The surface this nanobody covers, on a bacterial polymerase nucleotidyl transferase domain-containing protein, combines a helix bearing aromatic and acidic side chains with neighbouring strands of mixed charged and hydrophobic character.

Target: MRKKVMNIKEFKKIAIPACEKFKVKRLDVFGSLARGETNSKSDVDLLVEFNDPPHELSKRFFGLLHYLEDSLETRIDLLTSSNLKNPYFREKALRERQTVYER

Starting nanobody: EVQLVESGGGVVQPGGSLRLSCAASGFTSSQYTLYWYRQAAGIERELIAAINSRGITNYVDSVKGRFTISRDNSENTMYLQMNSLRAEDTGLYYCATRPVRRGGGSKLYWGQGTLVTVSS

All structures and changes in binding here come from computation, not experiment. Numbering runs sequentially along each chain, without an antibody scheme. Each step is compared with the baseline, the best design up to that point.

Step 1 makes R54A+Y59H in CDR2, and predicted affinity decreases. In the baseline, binder Arg54 forms salt bridges with target Asp45 and Asp77 and rests against Phe89, while the backbone of binder Tyr59 hydrogen-bonds to target Ser58. Alanine cannot pair with those acids, a plausible cost, but the variant's placement is too uncertain to interpret.

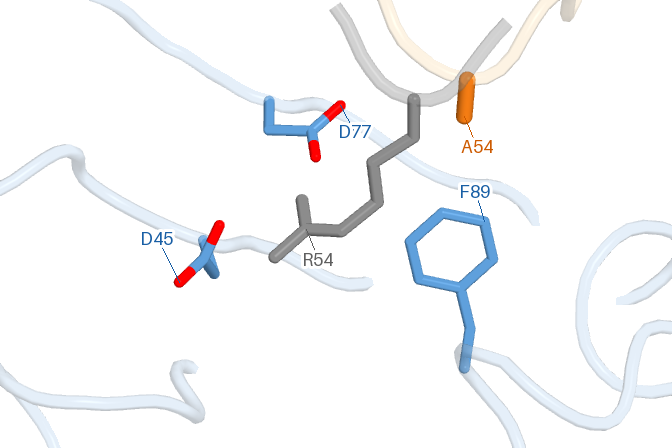
R54A near target Asp45, Asp77 and Phe89, with the old side chain gray, the new one orange and target residues blue. The close-ups each come from a single predicted structure, whose polar contacts are dashed; the discussion ignores those that don't recur across predictions.

Step 2 combines CDR1 and CDR2 mutations, T33K+N58F+Y59E, and predicted binding is much stronger. Binder Thr33 only grazes target Ile76, whereas Lys33 hydrogen-bonds to that residue's backbone, lies along target Leu65 and forms a salt bridge with Glu69. Binder Phe58 keeps contact with target Phe62 but gives up the hydrogen bond to Asn83, and binder Glu59 loses the bond to target Ser58. Lysine's reach and charge look like the best explanation, though no variant isolates it. All three mutations enter the baseline.

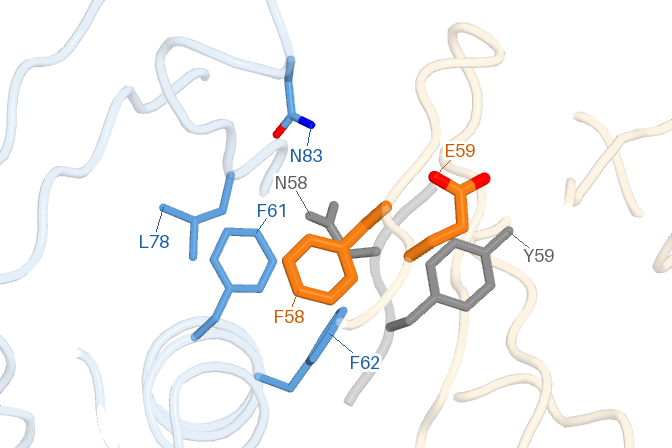
N58F+Y59E with target Phe61, Phe62, Leu78 and Asn83.

With E59Y+S106T in step 3, predicted affinity increases. Neither side chain at CDR2 position 59 holds a steady contact, and in CDR3 Thr106 hydrogen-bonds to target Asp70 just as serine does. The contacts leave the gain unexplained, and both mutations carry forward.

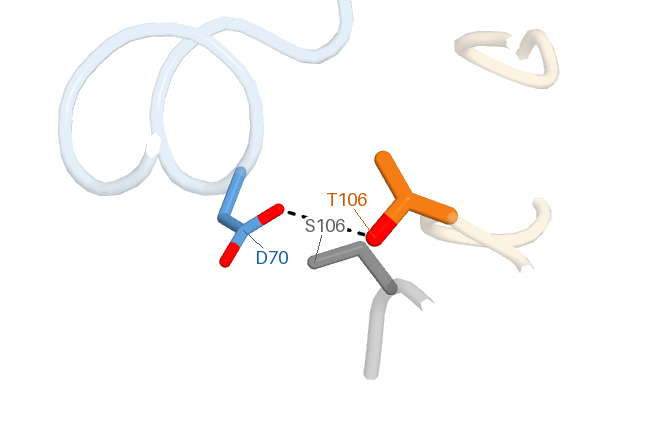
S106T beside target Asp70.

The step 4 variant, Y35L+F58H, is predicted to bind much more weakly. Tyr35 in CDR1 sits against target Phe62 and His66 and hydrogen-bonds to the latter; the shorter, nonpolar leucine does neither. Binder His58 stays on target Phe61 and Phe62 and bonds to Asn83, but binder Lys33 loses its backbone partner. The missing tyrosine is the likelier cost, and the baseline stands.

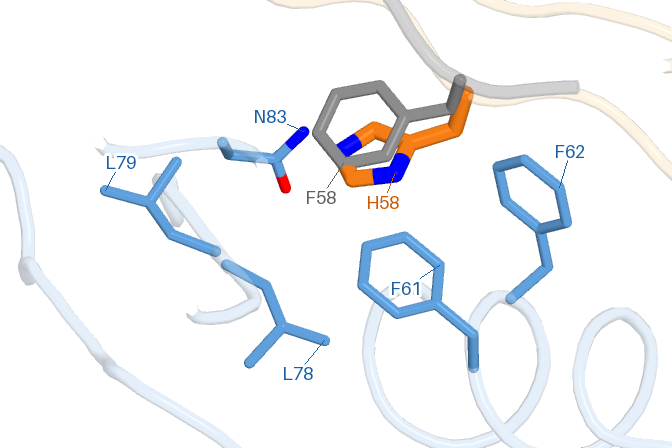
F58H among target Phe61, Phe62, Leu79 and Asn83.

Step 5 brings T57P+P99I+L108E into CDR2 and CDR3, and predicted binding is stronger. None of the new residues touches the target consistently, so any effect is probably indirect, perhaps through loop shape. Binder Arg54 replaces Ile56 against target Leu79, and binder Phe58 shifts from target Phe61 toward Leu57 and Ser58. This becomes the baseline.

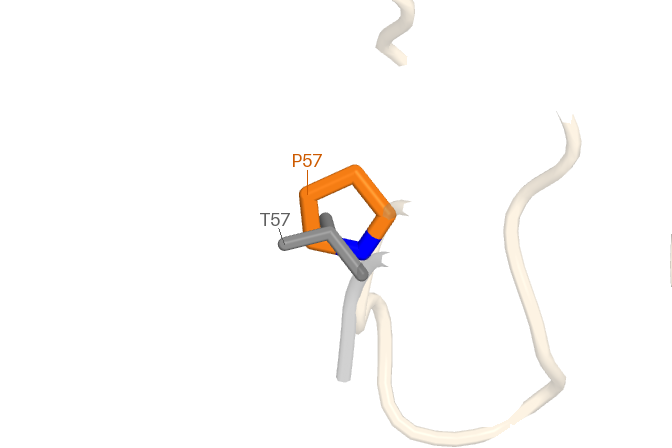
T57P, with no target residue near enough to draw.

For Q31Y+R54K+F58R in step 6, predicted affinity decreases. Tyr31 in CDR1 makes fuller contact with target Arg75, and binder Arg58 lies on target Phe61 and Phe62 while bonding to Thr80. Binder Lys54 keeps both salt bridges but loses arginine's packing against target Asp77, Leu79 and Phe89. Charge alone may therefore be insufficient there, although the other mutations could contribute.

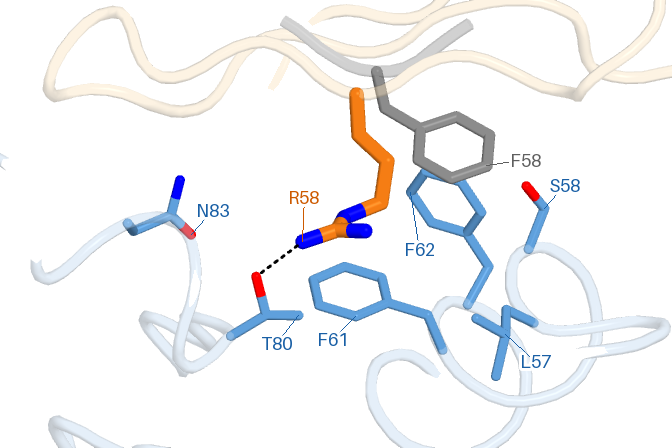
F58R with target residues including Phe61, Phe62 and Thr80.

Step 7, R54E+G103R, gives weaker predicted binding. Binder Glu54 forfeits the salt bridges and puts a negative charge near target Asp77, where repulsion is expected. CDR3 position 103 only brushes target Met1 as either glycine or arginine, so the charge reversal is the more probable cause.

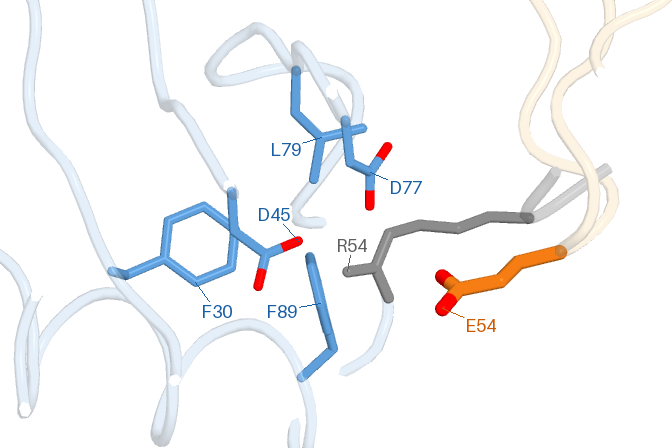
R54E facing target Asp45, Asp77, Leu79 and Phe89.

In step 8, R54Y+I99P+V100P, predicted affinity decreases sharply. Binder Tyr54 lies against target Asp45, Asp77 and Phe89 and hydrogen-bonds to Asp45, but a neutral ring cannot form salt bridges. In CDR3, Pro99 has no lasting contact, while Pro100 keeps target Glu73 and Thr74 and adds Arg75. The lost charge probably matters, and the prolines may also constrain the loop.

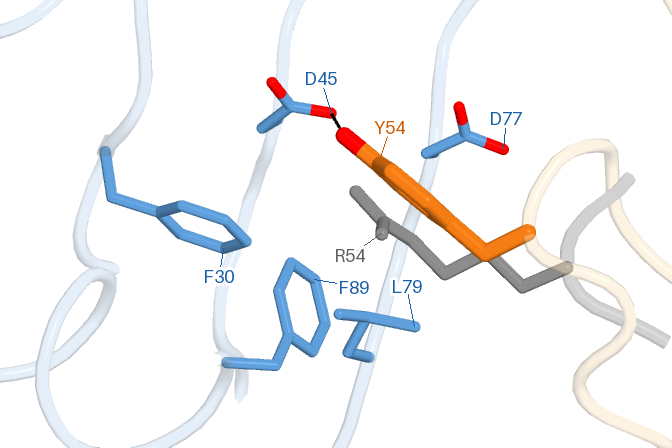
R54Y alongside target Asp45, Asp77, Leu79 and Phe89.

Step 9 tries Y35T+R101F, which is predicted to bind more weakly. Binder Thr35 loses the tyrosine's helix contacts, and nearby Lys33 loses its links to target Glu69 and Ile76. CDR3 position 101 stays disengaged either way. As in step 4, this suggests that Tyr35 helps position the lysine.

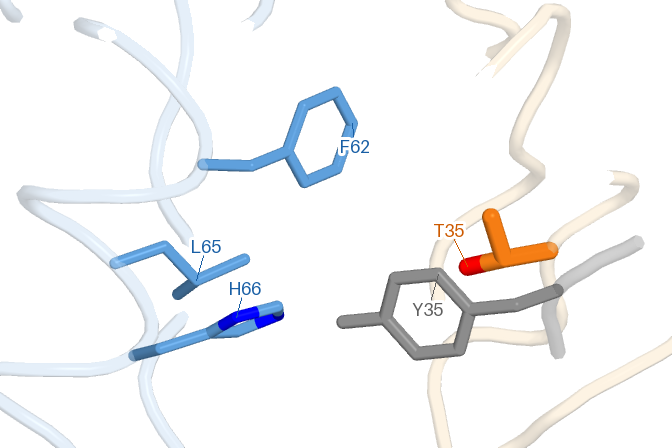
Y35T opposite target Phe62, Leu65 and His66.

With A50G+F58Y+R101L in step 10, predicted binding is weaker. Gly50 in CDR2 lacks the methyl group that meets target Phe62. Binder Tyr58 trades target Leu57 and Ser58 for Phe61, and binder Leu101 merely skims target Glu73. Looser packing around Phe62 is one possible reason.

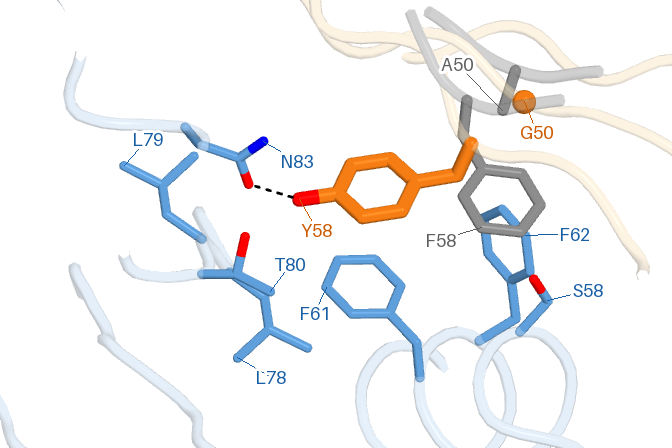
A50G+F58Y near target Ser58, Phe61, Phe62 and Asn83.

Step 11 introduces Y35N+F58Y+G104Y, and predicted affinity decreases. Binder Asn35 hardly reaches target Phe62 and no longer engages His66. Binder Tyr58 retains target Ser58 and Phe62, while Tyr104 in CDR3 is as marginal against target Glu73 as glycine. Losing the ring at position 35 again seems the main problem.

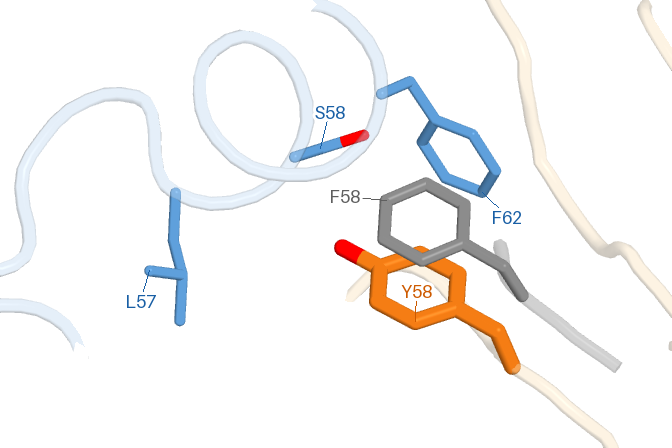
F58Y beside target Leu57, Ser58 and Phe62.

The Y35R+R102Y variant of step 12 is predicted to bind far more weakly. Binder Arg35 keeps the same partners as tyrosine, and Tyr102 in CDR3 gains contact with target Met1, Arg2 and Lys3, including a backbone hydrogen bond. Binder Lys33 and Arg54 slip off target Leu65 and Leu79 respectively, but the contacts hardly explain so large a drop. A second positive charge beside Lys33 may be unfavorable.

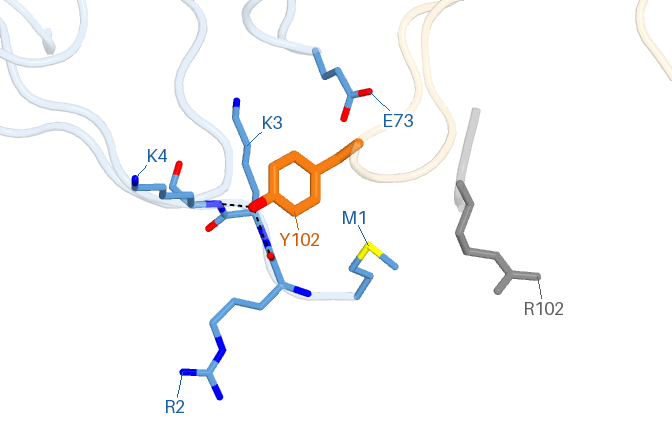
R102Y near target Met1, Arg2 and Lys3, with the old binder overlaid on the new pose.

In step 13, Y35R+V100L+G104R, predicted binding is much weaker. Binder Arg35 holds target His66 but loses Phe62. In CDR3, Leu100 keeps valine's contacts with target Glu73 and Thr74, and binder Arg104 finds no stable partner. Y35R is common to this large drop and the previous one, which suggests that a hydrogen-bonding arginine cannot stand in for the aromatic ring. The step 5 design remains the baseline.

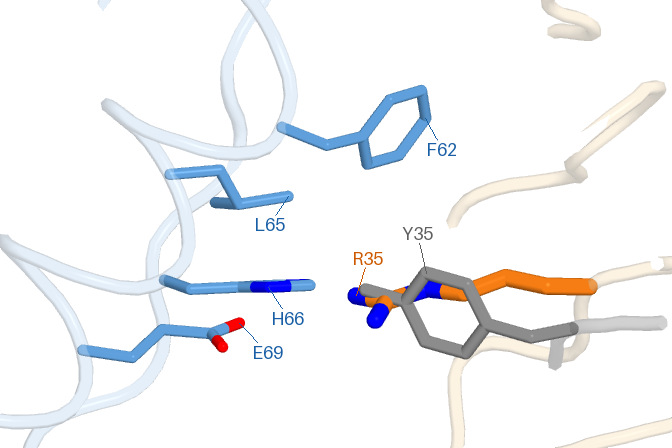
Y35R with target Phe62, Leu65, His66 and Glu69.

Step 14 makes F58N+G104A, and predicted affinity increases. Binder Asn58, the starting residue, leaves target Leu57 and Ser58 to sit on Phe61 and Phe62 and hydrogen-bond to Asn83. Binder Asn52 and Ile56 regain target Asp77 and Leu79 respectively, although binder Arg54 loses some packing. Binder Ala104 remains peripheral, so a better-seated CDR2 is the likely explanation, hinting that step 2 gains despite Phe58. Both mutations are kept.

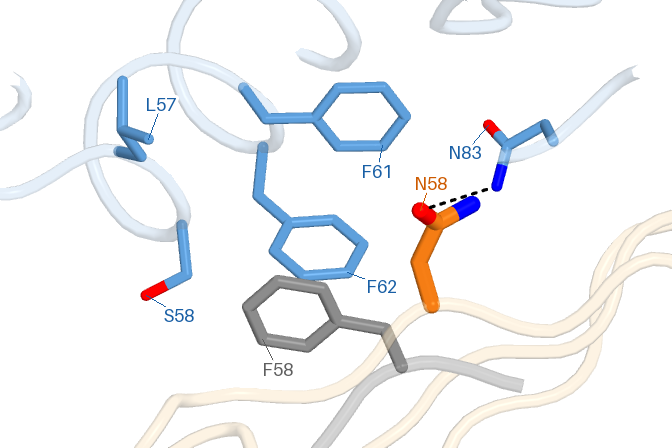
F58N among target Leu57, Ser58, Phe61, Phe62 and Asn83.

For Y32W+I56H in step 15, predicted affinity decreases steeply. Trp32 in CDR1 leans on target Arg75 as tyrosine does. His56 in CDR2 keeps target Asn83 but loses Leu79, a natural partner for isoleucine. The hydrogen bonds from binder Gln31 to target Arg75 and from binder Asn58 to target Asn83 also disappear, so either mutation may disturb its neighbours.

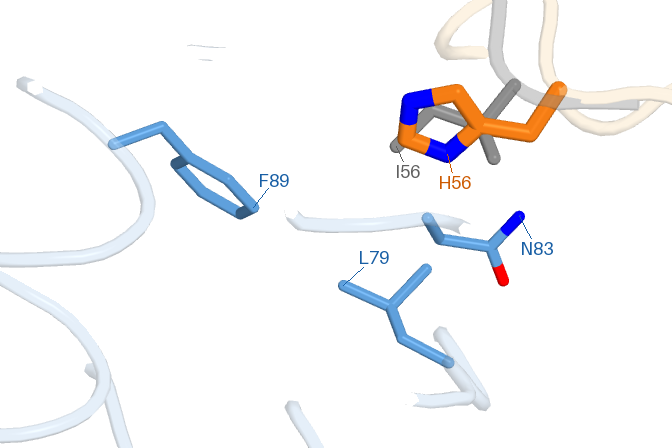
I56H near target Leu79, Asn83 and Phe89.

Step 16, N58T+R102G+G105N, gives much weaker predicted binding. Binder Thr58 still meets target Phe61 and Phe62 but misses the Asn83 hydrogen bond. In this baseline, binder Arg102 touches target Lys3 and bonds to the Ser40 backbone, and glycine does neither. Asn105 in CDR3 scarcely reaches target Glu73. The losses at positions 58 and 102 could both contribute.

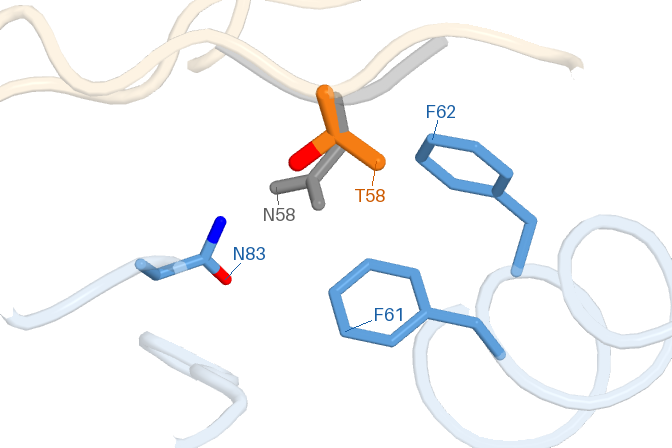
N58T with target Phe61, Phe62 and Asn83.

The best design overall is that of step 14, which differs from the start by T33K+T57P+P99I+G104A+S106T+L108E. It is predicted to bind much more tightly than the start, with a confidently modelled interface.

Final sequence: EVQLVESGGGVVQPGGSLRLSCAASGFTSSQYKLYWYRQAAGIERELIAAINSRGIPNYVDSVKGRFTISRDNSENTMYLQMNSLRAEDTGLYYCATRIVRRGAGTKEYWGQGTLVTVSS

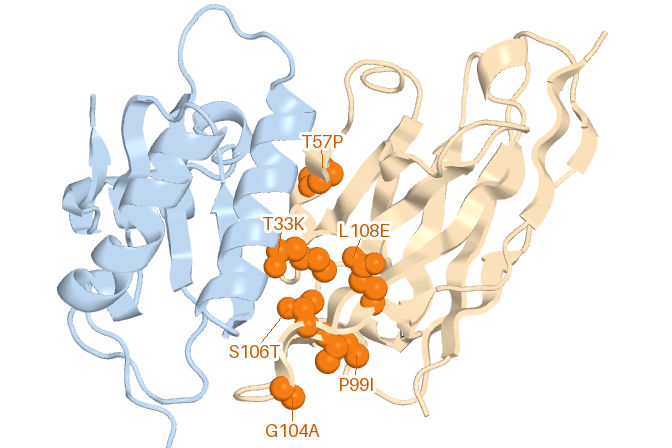
The final complex, with the target pale blue, the binder pale orange and side chains that differ from the start as orange spheres.

Since the mutations come in groups, individual preferences are inferences. Against the target helix, the predictions favor a binder with lysine at 33 reaching target Glu69 and the Ile76 backbone, and tyrosine at 35 covering target Phe62 and His66. Binder Leu47 and Ala50 add hydrophobic packing on Phe62, while binder Arg98, never varied, pairs with target Glu69 and Asp70. In CDR2 they favor arginine at 54 for target Asp45 and Asp77, an aliphatic side chain at 56 for target Leu79, and asparagine at 58 for packing plus a hydrogen bond to target Asn83. They disfavor shrinking or charging position 35, neutralizing or reversing the charge at 54, and giving up these central interactions for extra contacts at the rim.